# Side-chain replacements in a minibinder against a DUF4440 domain

The surface covered by the binder combined a hydrophobic patch, lying between helices and β-strands of the target, with a polar rim of strand and loop residues. The target was a DUF4440 domain-containing protein from Bacteroidota, and the binder was a helical miniprotein of 87 residues. All structures and binding outcomes described here were computed, not measured.

Target sequence: MKTISSFSLLFILISSCCNNTENNMKLWKDEVIATEAEFCKSVENNGLQKAFTEFSADEVVLLRSNKLVKGKNSINDFYQNYSNANEKIKLIWEPDFVDVSISGDMAYTYGNYIFTTYDSSGIAKSDTGIFHTVWKRQQNGEWRFVWD

Starting binder sequence: SLFDKMKGMSLKQIKKLDKDIIKALRDNGATDKQLDSIRDLFGEVKKPKDKGEDDSDAIATLILALDFNLGPLFNAIEEITEEVANQ

In the starting model, binder helix 4 crossed target L48, Y82, L91, Y113 and F115, while helix 3 ran along the target segment from T117 to D127. Each mutant was built from the best design so far, called the incumbent, and compared with it. Residues belong to the binder unless marked as the target's.

## Helix 3 at the rim and helix 4 on the patch

The first mutant carried K to Y at position 33, where the lysine had formed a hydrogen bond with the backbone of target S126. It was predicted to bind better and became the incumbent. Y33 kept that bond and also lay against target K125 and S126, while Q34 took over from S37 in bonding to target D127. The ring probably offered the strand a broader surface than the flexible lysine had.

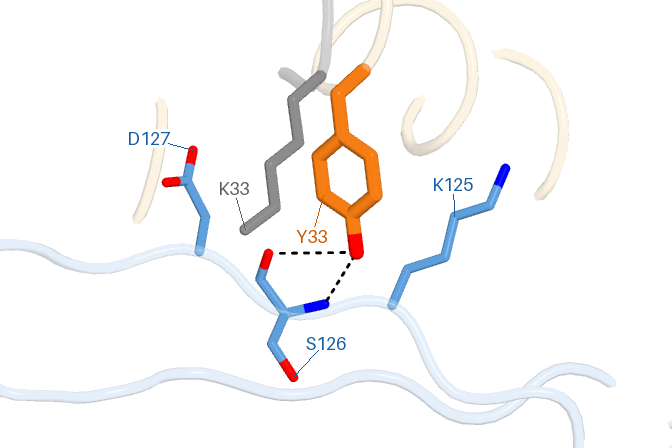
K to Y at position 33, with the old side chain in gray, the new one in orange, and target K125, S126 and D127 in blue. The close-ups each come from a single predicted structure, whose polar contacts are dashed; the text follows the consensus of the predictions, so the two can differ.

Three replacements in helix 4 followed together: S to N at position 56, L to D at position 64 and F to L at position 74. S56 had touched target N84, L64 had rested on target L48, Y82 and F115, and F74 had met target S65. Predicted binding was far weaker, and the mutant could not be placed reliably on the target. Burying a carboxylate among hydrophobic residues was the likeliest cause, although its effect was not isolated.

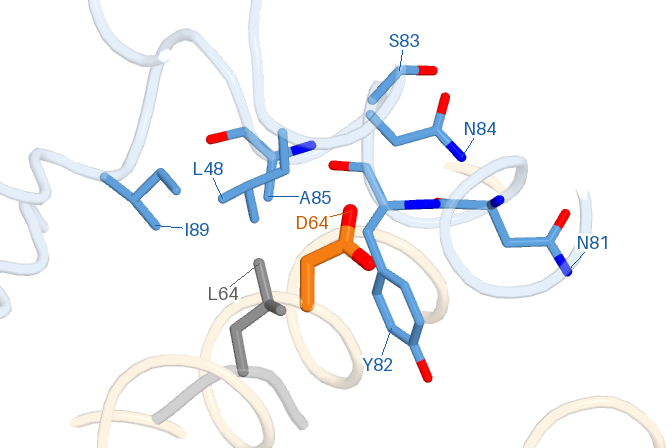
L to D at position 64, laid onto the earlier design's pose, with target L48, Y82, A85 and I89.

The next mutant paired S to T at position 37, which touched target K125, with G to A at position 43, which had no persistent partner on the target. It came out ahead in the prediction, and both replacements were kept. T37 still touched target K125 and A43 gained no partner, so the contacts did not explain the gain. Alanine favors a helix more than glycine does and may have steadied helix 3.

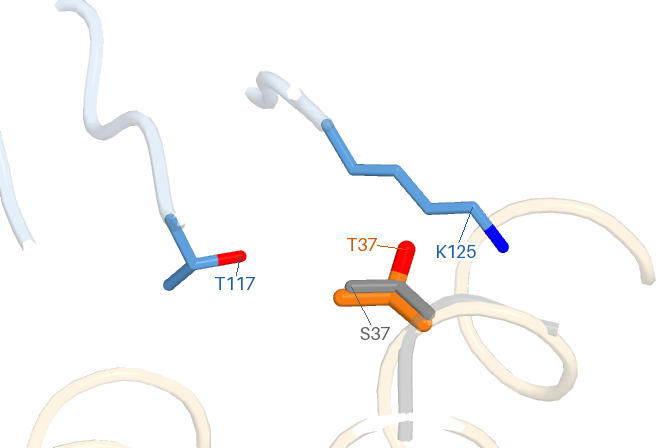
S to T at position 37, beside target T117 and K125.

K to F at position 49 altered a helix 3 residue that made no lasting contact with the target. The replacement was predicted to strengthen binding and was carried forward. F49 did not engage the target either, so any benefit was presumably indirect, perhaps through the binder's own packing.

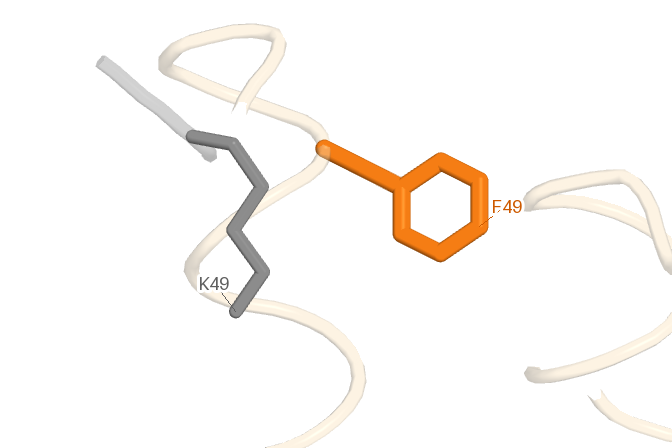
K to F at position 49, with the old binder laid onto the new pose and no target residue near enough to draw.

Another mutant combined S to K at position 1, Y to Q at position 33 and Q to I at position 34. S1 had only grazed target N81, Y33 had lain against target K125 and S126, and Q34 had bonded to target D127. This mutant fell far behind in the prediction and gave no trustworthy model of the complex. Losing the ring alongside a hydrogen-bonding amide may have loosened helix 3 from the strand, but the individual contributions remained unknown.

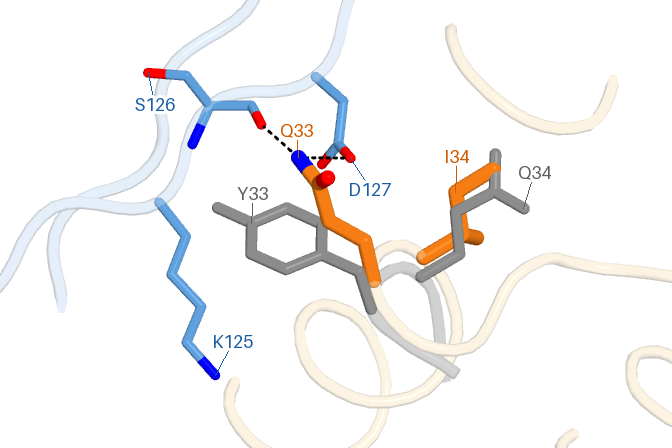
Y to Q at position 33 and Q to I at position 34, with target K125, S126 and D127.

## The middle of helix 4 and the neighboring strand

D to Y at position 57 was tested with F to A at position 68. D57 had touched target N84, and F68 had sat among target L48, L91, Y113 and F115. The pair was expected to reduce affinity sharply, and no dependable binding arrangement emerged. Alanine probably left the space of the phenyl ring unfilled, though the bulky tyrosine could also have interfered.

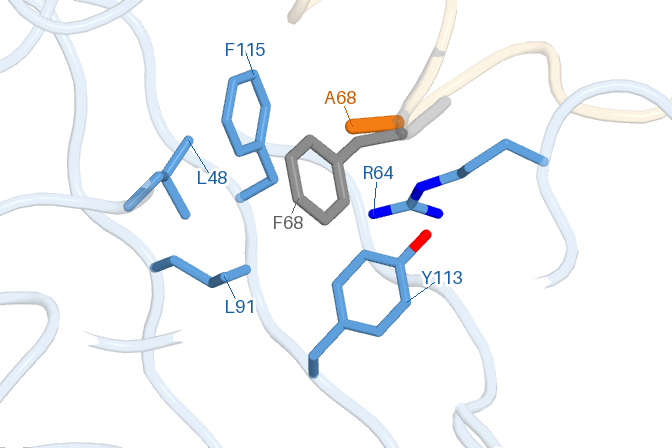
F to A at position 68, laid onto the earlier design's pose, with target L48, L91, Y113 and F115.

The following mutant carried D to A at position 55, T to I at position 61 and L to F at position 70. Of the old residues, only T61 had consistently touched the target, at K88 and T117. Predicted binding was stronger, and all three replacements entered the incumbent. I61 additionally reached target A85 and I89, while A55 and F70 stayed out of the interface. D57 gained a hydrogen bond to target N84, and D67 traded its salt bridge with target R64 for hydrogen bonding to target S65. Fuller nonpolar packing by isoleucine was a plausible explanation, but it was never tested alone.

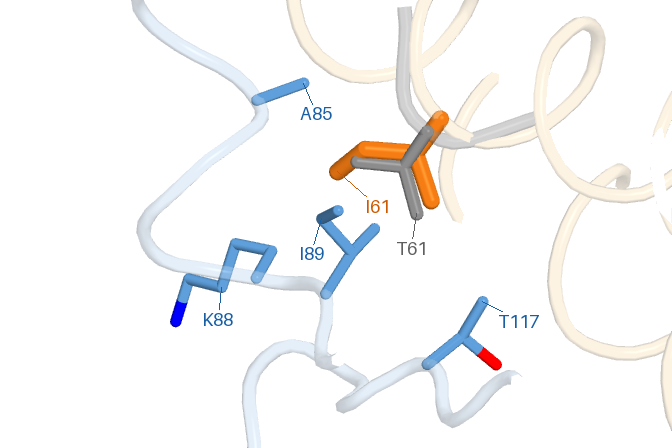
T to I at position 61, with target A85, K88, I89 and T117.

N to L at position 69 changed a residue that leaned on target D127. Predicted binding was about the same, so the incumbent stayed. L69 kept that contact, and Y33 engaged the strand more extensively, but polar links were lost, including the salt bridge from D40 to target K125. These shifts may have offset one another.

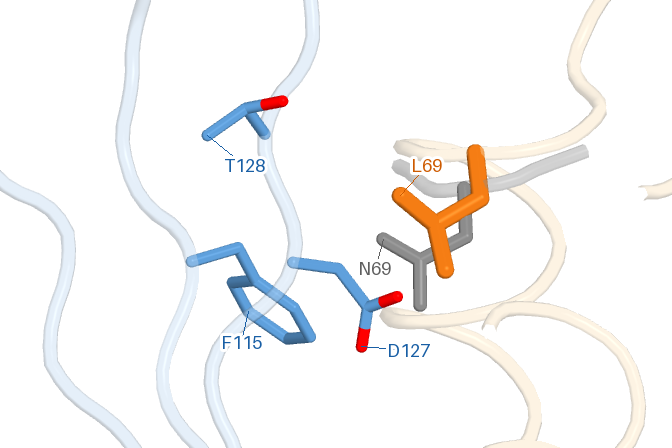
N to L at position 69, near target F115, D127 and T128.

Y to Q at position 33 was then joined by T to R at position 37 and A to N at position 60. Y33 and T37 had both touched target K125, Y33 had also bonded to target S126, and A60 had rested on target Y82. The mutant was predicted to bind worse. R37 formed a salt bridge with target D127 and hydrogen bonds to target T117 and K125, and N60 bonded to the backbone of target N81, but Q33 lost hold of the target. The new polar bonds may not have repaid the cost of shedding water and losing the ring.

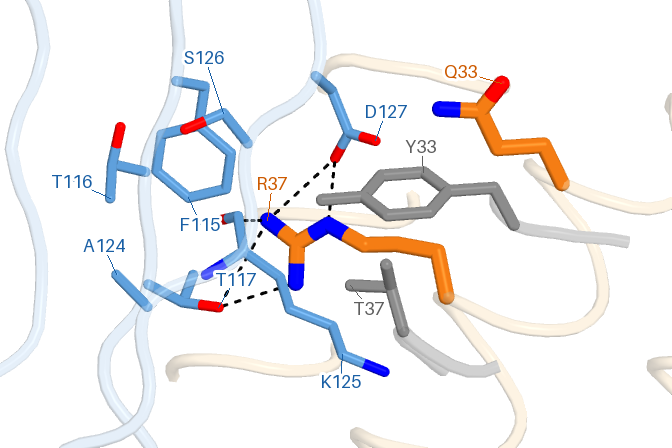
T to R at position 37 and Y to Q at position 33, with target T117, K125, S126 and D127.

Three adjacent residues changed next: D to Y at position 67, F to I at position 68 and N to Y at position 69. D67 had engaged target R64 and S65, F68 had contacted target L91, Y113 and F115, and N69 had touched target D127. The combination was predicted to weaken binding greatly. Y67 left target S65 and lay against target R64 and F78, I68 kept the partners of the phenylalanine, and Y69 reached target F115. Meanwhile Q34 lost its bond to target D127, and T37 parted from target K125. Two new rings flanking a smaller, branched residue may have spoiled the fit.

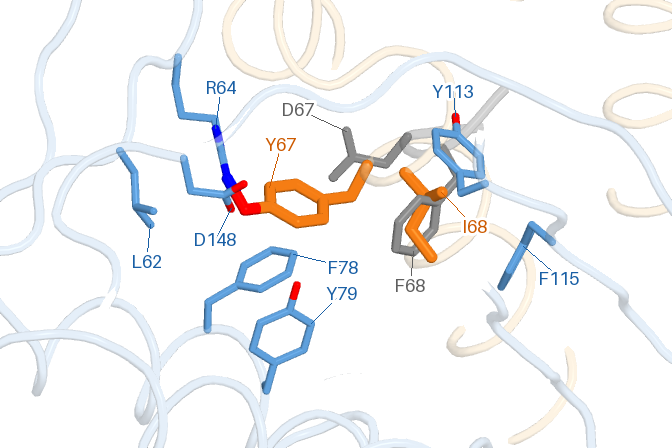
F to I at position 68 and D to Y at position 67, with target R64, F78, Y113 and F115.

## The periphery of the interface

E to K at position 83 reversed a charge near the end of helix 4, where the glutamate had no regular contact with the target. The prediction was essentially unchanged, and the replacement was not kept. K83 also remained free of the target, which probably explained the tolerance.

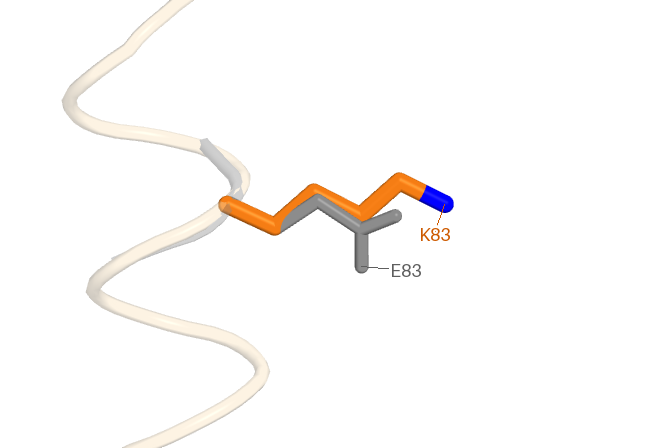
E to K at position 83, with no target residue close enough to draw.

A to L at position 76 enlarged another residue outside the contact surface. The mutant came out level with the incumbent in the prediction and was set aside. L76 found no target partner, so its added bulk apparently had little to offer the interface.

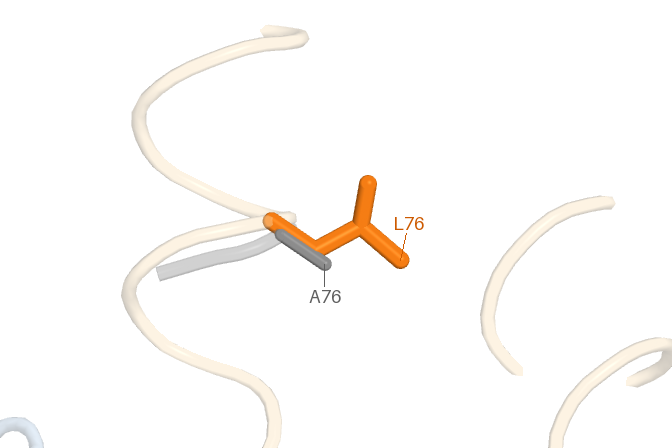
A to L at position 76, with no target residue within drawing range.

D to E at position 40 lengthened the side chain that formed a salt bridge with target K125. Expected affinity hardly moved, and D40 was retained. E40 preserved the bridge and packed against the lysine, but it also approached target D119, whose like charge may have cancelled any gain.

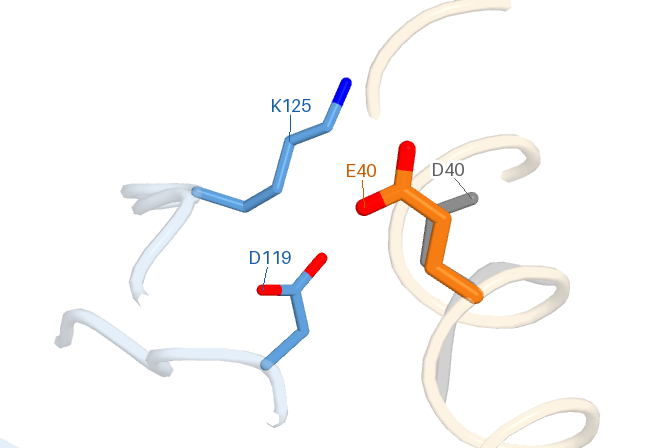
D to E at position 40, with target D119 and K125.

## The hydrophobic patch and its strand border

L to K at position 64 replaced the leucine that rested on target L48 and Y82. The mutant was predicted to bind far worse, and its position on the target was left uncertain. This replacement stood alone and agreed with the earlier mutant containing aspartate here, suggesting that the patch accommodated neither charge.

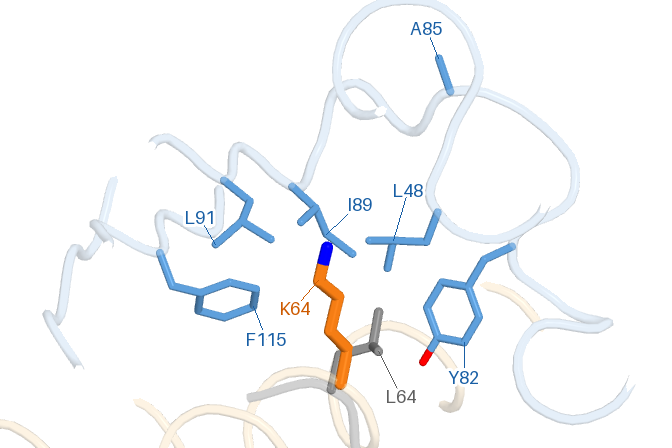
L to K at position 64, with target L48, Y82, I89 and F115.

D to E at position 18, Y to K at position 33 and N to L at position 69 were made together. D18 had been outside the interface, Y33 had engaged target K125 and S126, and N69 had touched target D127. Predicted binding was similar to that of the incumbent, which stayed in place. K33 kept the hydrogen bond to the backbone of target S126, L69 still touched target D127, and T37 gained a bond to that aspartate. The earlier advantage of tyrosine over lysine thus seemed to depend on the surrounding sequence.

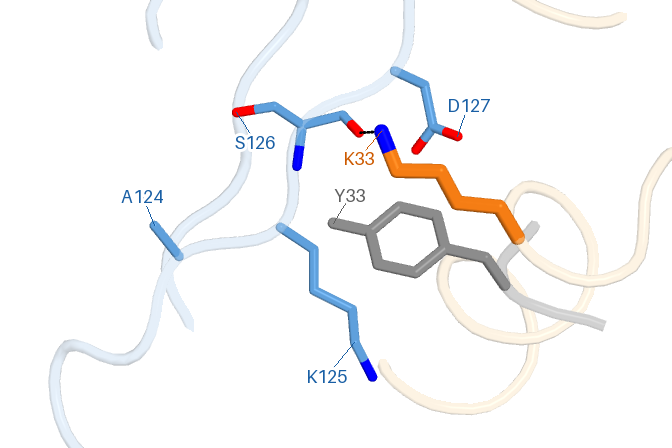
Y to K at position 33, with target A124, K125, S126 and D127.

L to I at position 41 changed the shape of a side chain lying against target T117. It came out behind in the prediction. I41 touched the same residue, so the contacts offered no explanation, though branching close to the backbone may have suited the helix less well.

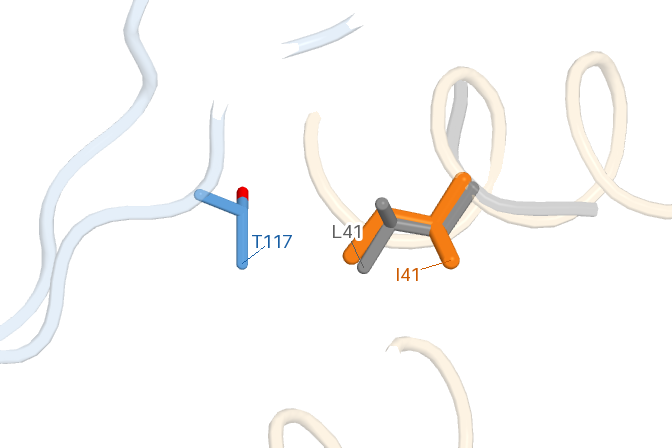
L to I at position 41, beside target T117.

A to V at position 65 enlarged a residue that had only brushed target F115 and T117. The replacement was expected to reduce affinity. V65 made firmer contact with target F115, but it may have crowded a narrow gap or been less comfortable in the helix than alanine.

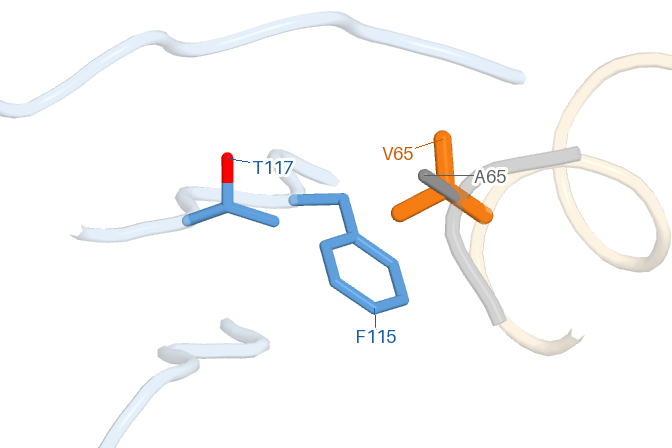
A to V at position 65, with target F115 and T117.

Y to S at position 33 was combined with L to M at position 64 and N to Q at position 75. Y33 had engaged target K125 and S126, L64 had covered target L48 and Y82, and N75 had touched target N66. Predicted binding was much weaker. S33 bonded to target D127 instead of S126, M64 extended to target I89 and F115, and Q75 lost contact. No single replacement could be blamed, but the wider reach of methionine did not rescue the combination.

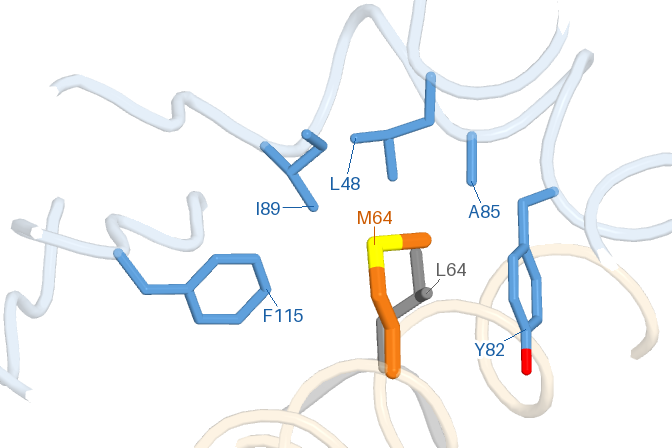
L to M at position 64, with target L48, Y82, I89 and F115.

## The interface as a whole

The best design carried K to Y at position 33, S to T at position 37, G to A at position 43, K to F at position 49, D to A at position 55, T to I at position 61 and L to F at position 70. It was predicted to bind far better than the starting design, and its interface was modelled with confidence.

Final binder sequence: SLFDKMKGMSLKQIKKLDKDIIKALRDNGATDYQLDTIRDLFAEVKKPFDKGEDASDAIAILILALDFNFGPLFNAIEEITEEVANQ

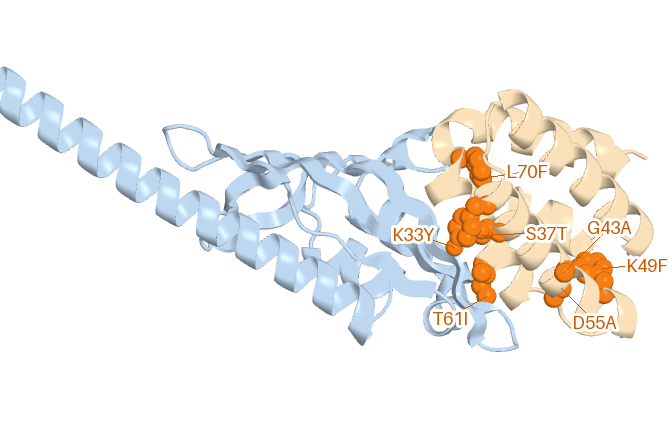
The final complex, with the target in pale blue, the binder in pale orange and the side chains that differ from the start as orange spheres.

The predictions favored a closely fitted nonpolar face on helix 4, with leucine at position 64 against target L48 and Y82 and a small alanine at position 65. Phenylalanine at position 68, against target L91, Y113 and F115, and isoleucine at position 61, reaching target A85 and I89, were also favored, although that evidence came only from combined replacements.

On helix 3, the predictions favored leucine at position 41 and a residue at position 33 able to bond to the backbone of target S126, either tyrosine or, in one context, lysine. Q34 bonded to target D127 in the best design, and either acidic residue at position 40 paired with target K125. Away from the interface, phenylalanine at position 49 helped, whereas the replacements at positions 76 and 83 made little difference.

The predictions argued against charge at position 64, β-branched residues at positions 41 and 65, and combinations that shrank F68 or placed glutamine or serine at position 33. Several mutants gained contacts yet were predicted to bind worse, so the fit of a side chain appeared to matter more than how many residues it touched.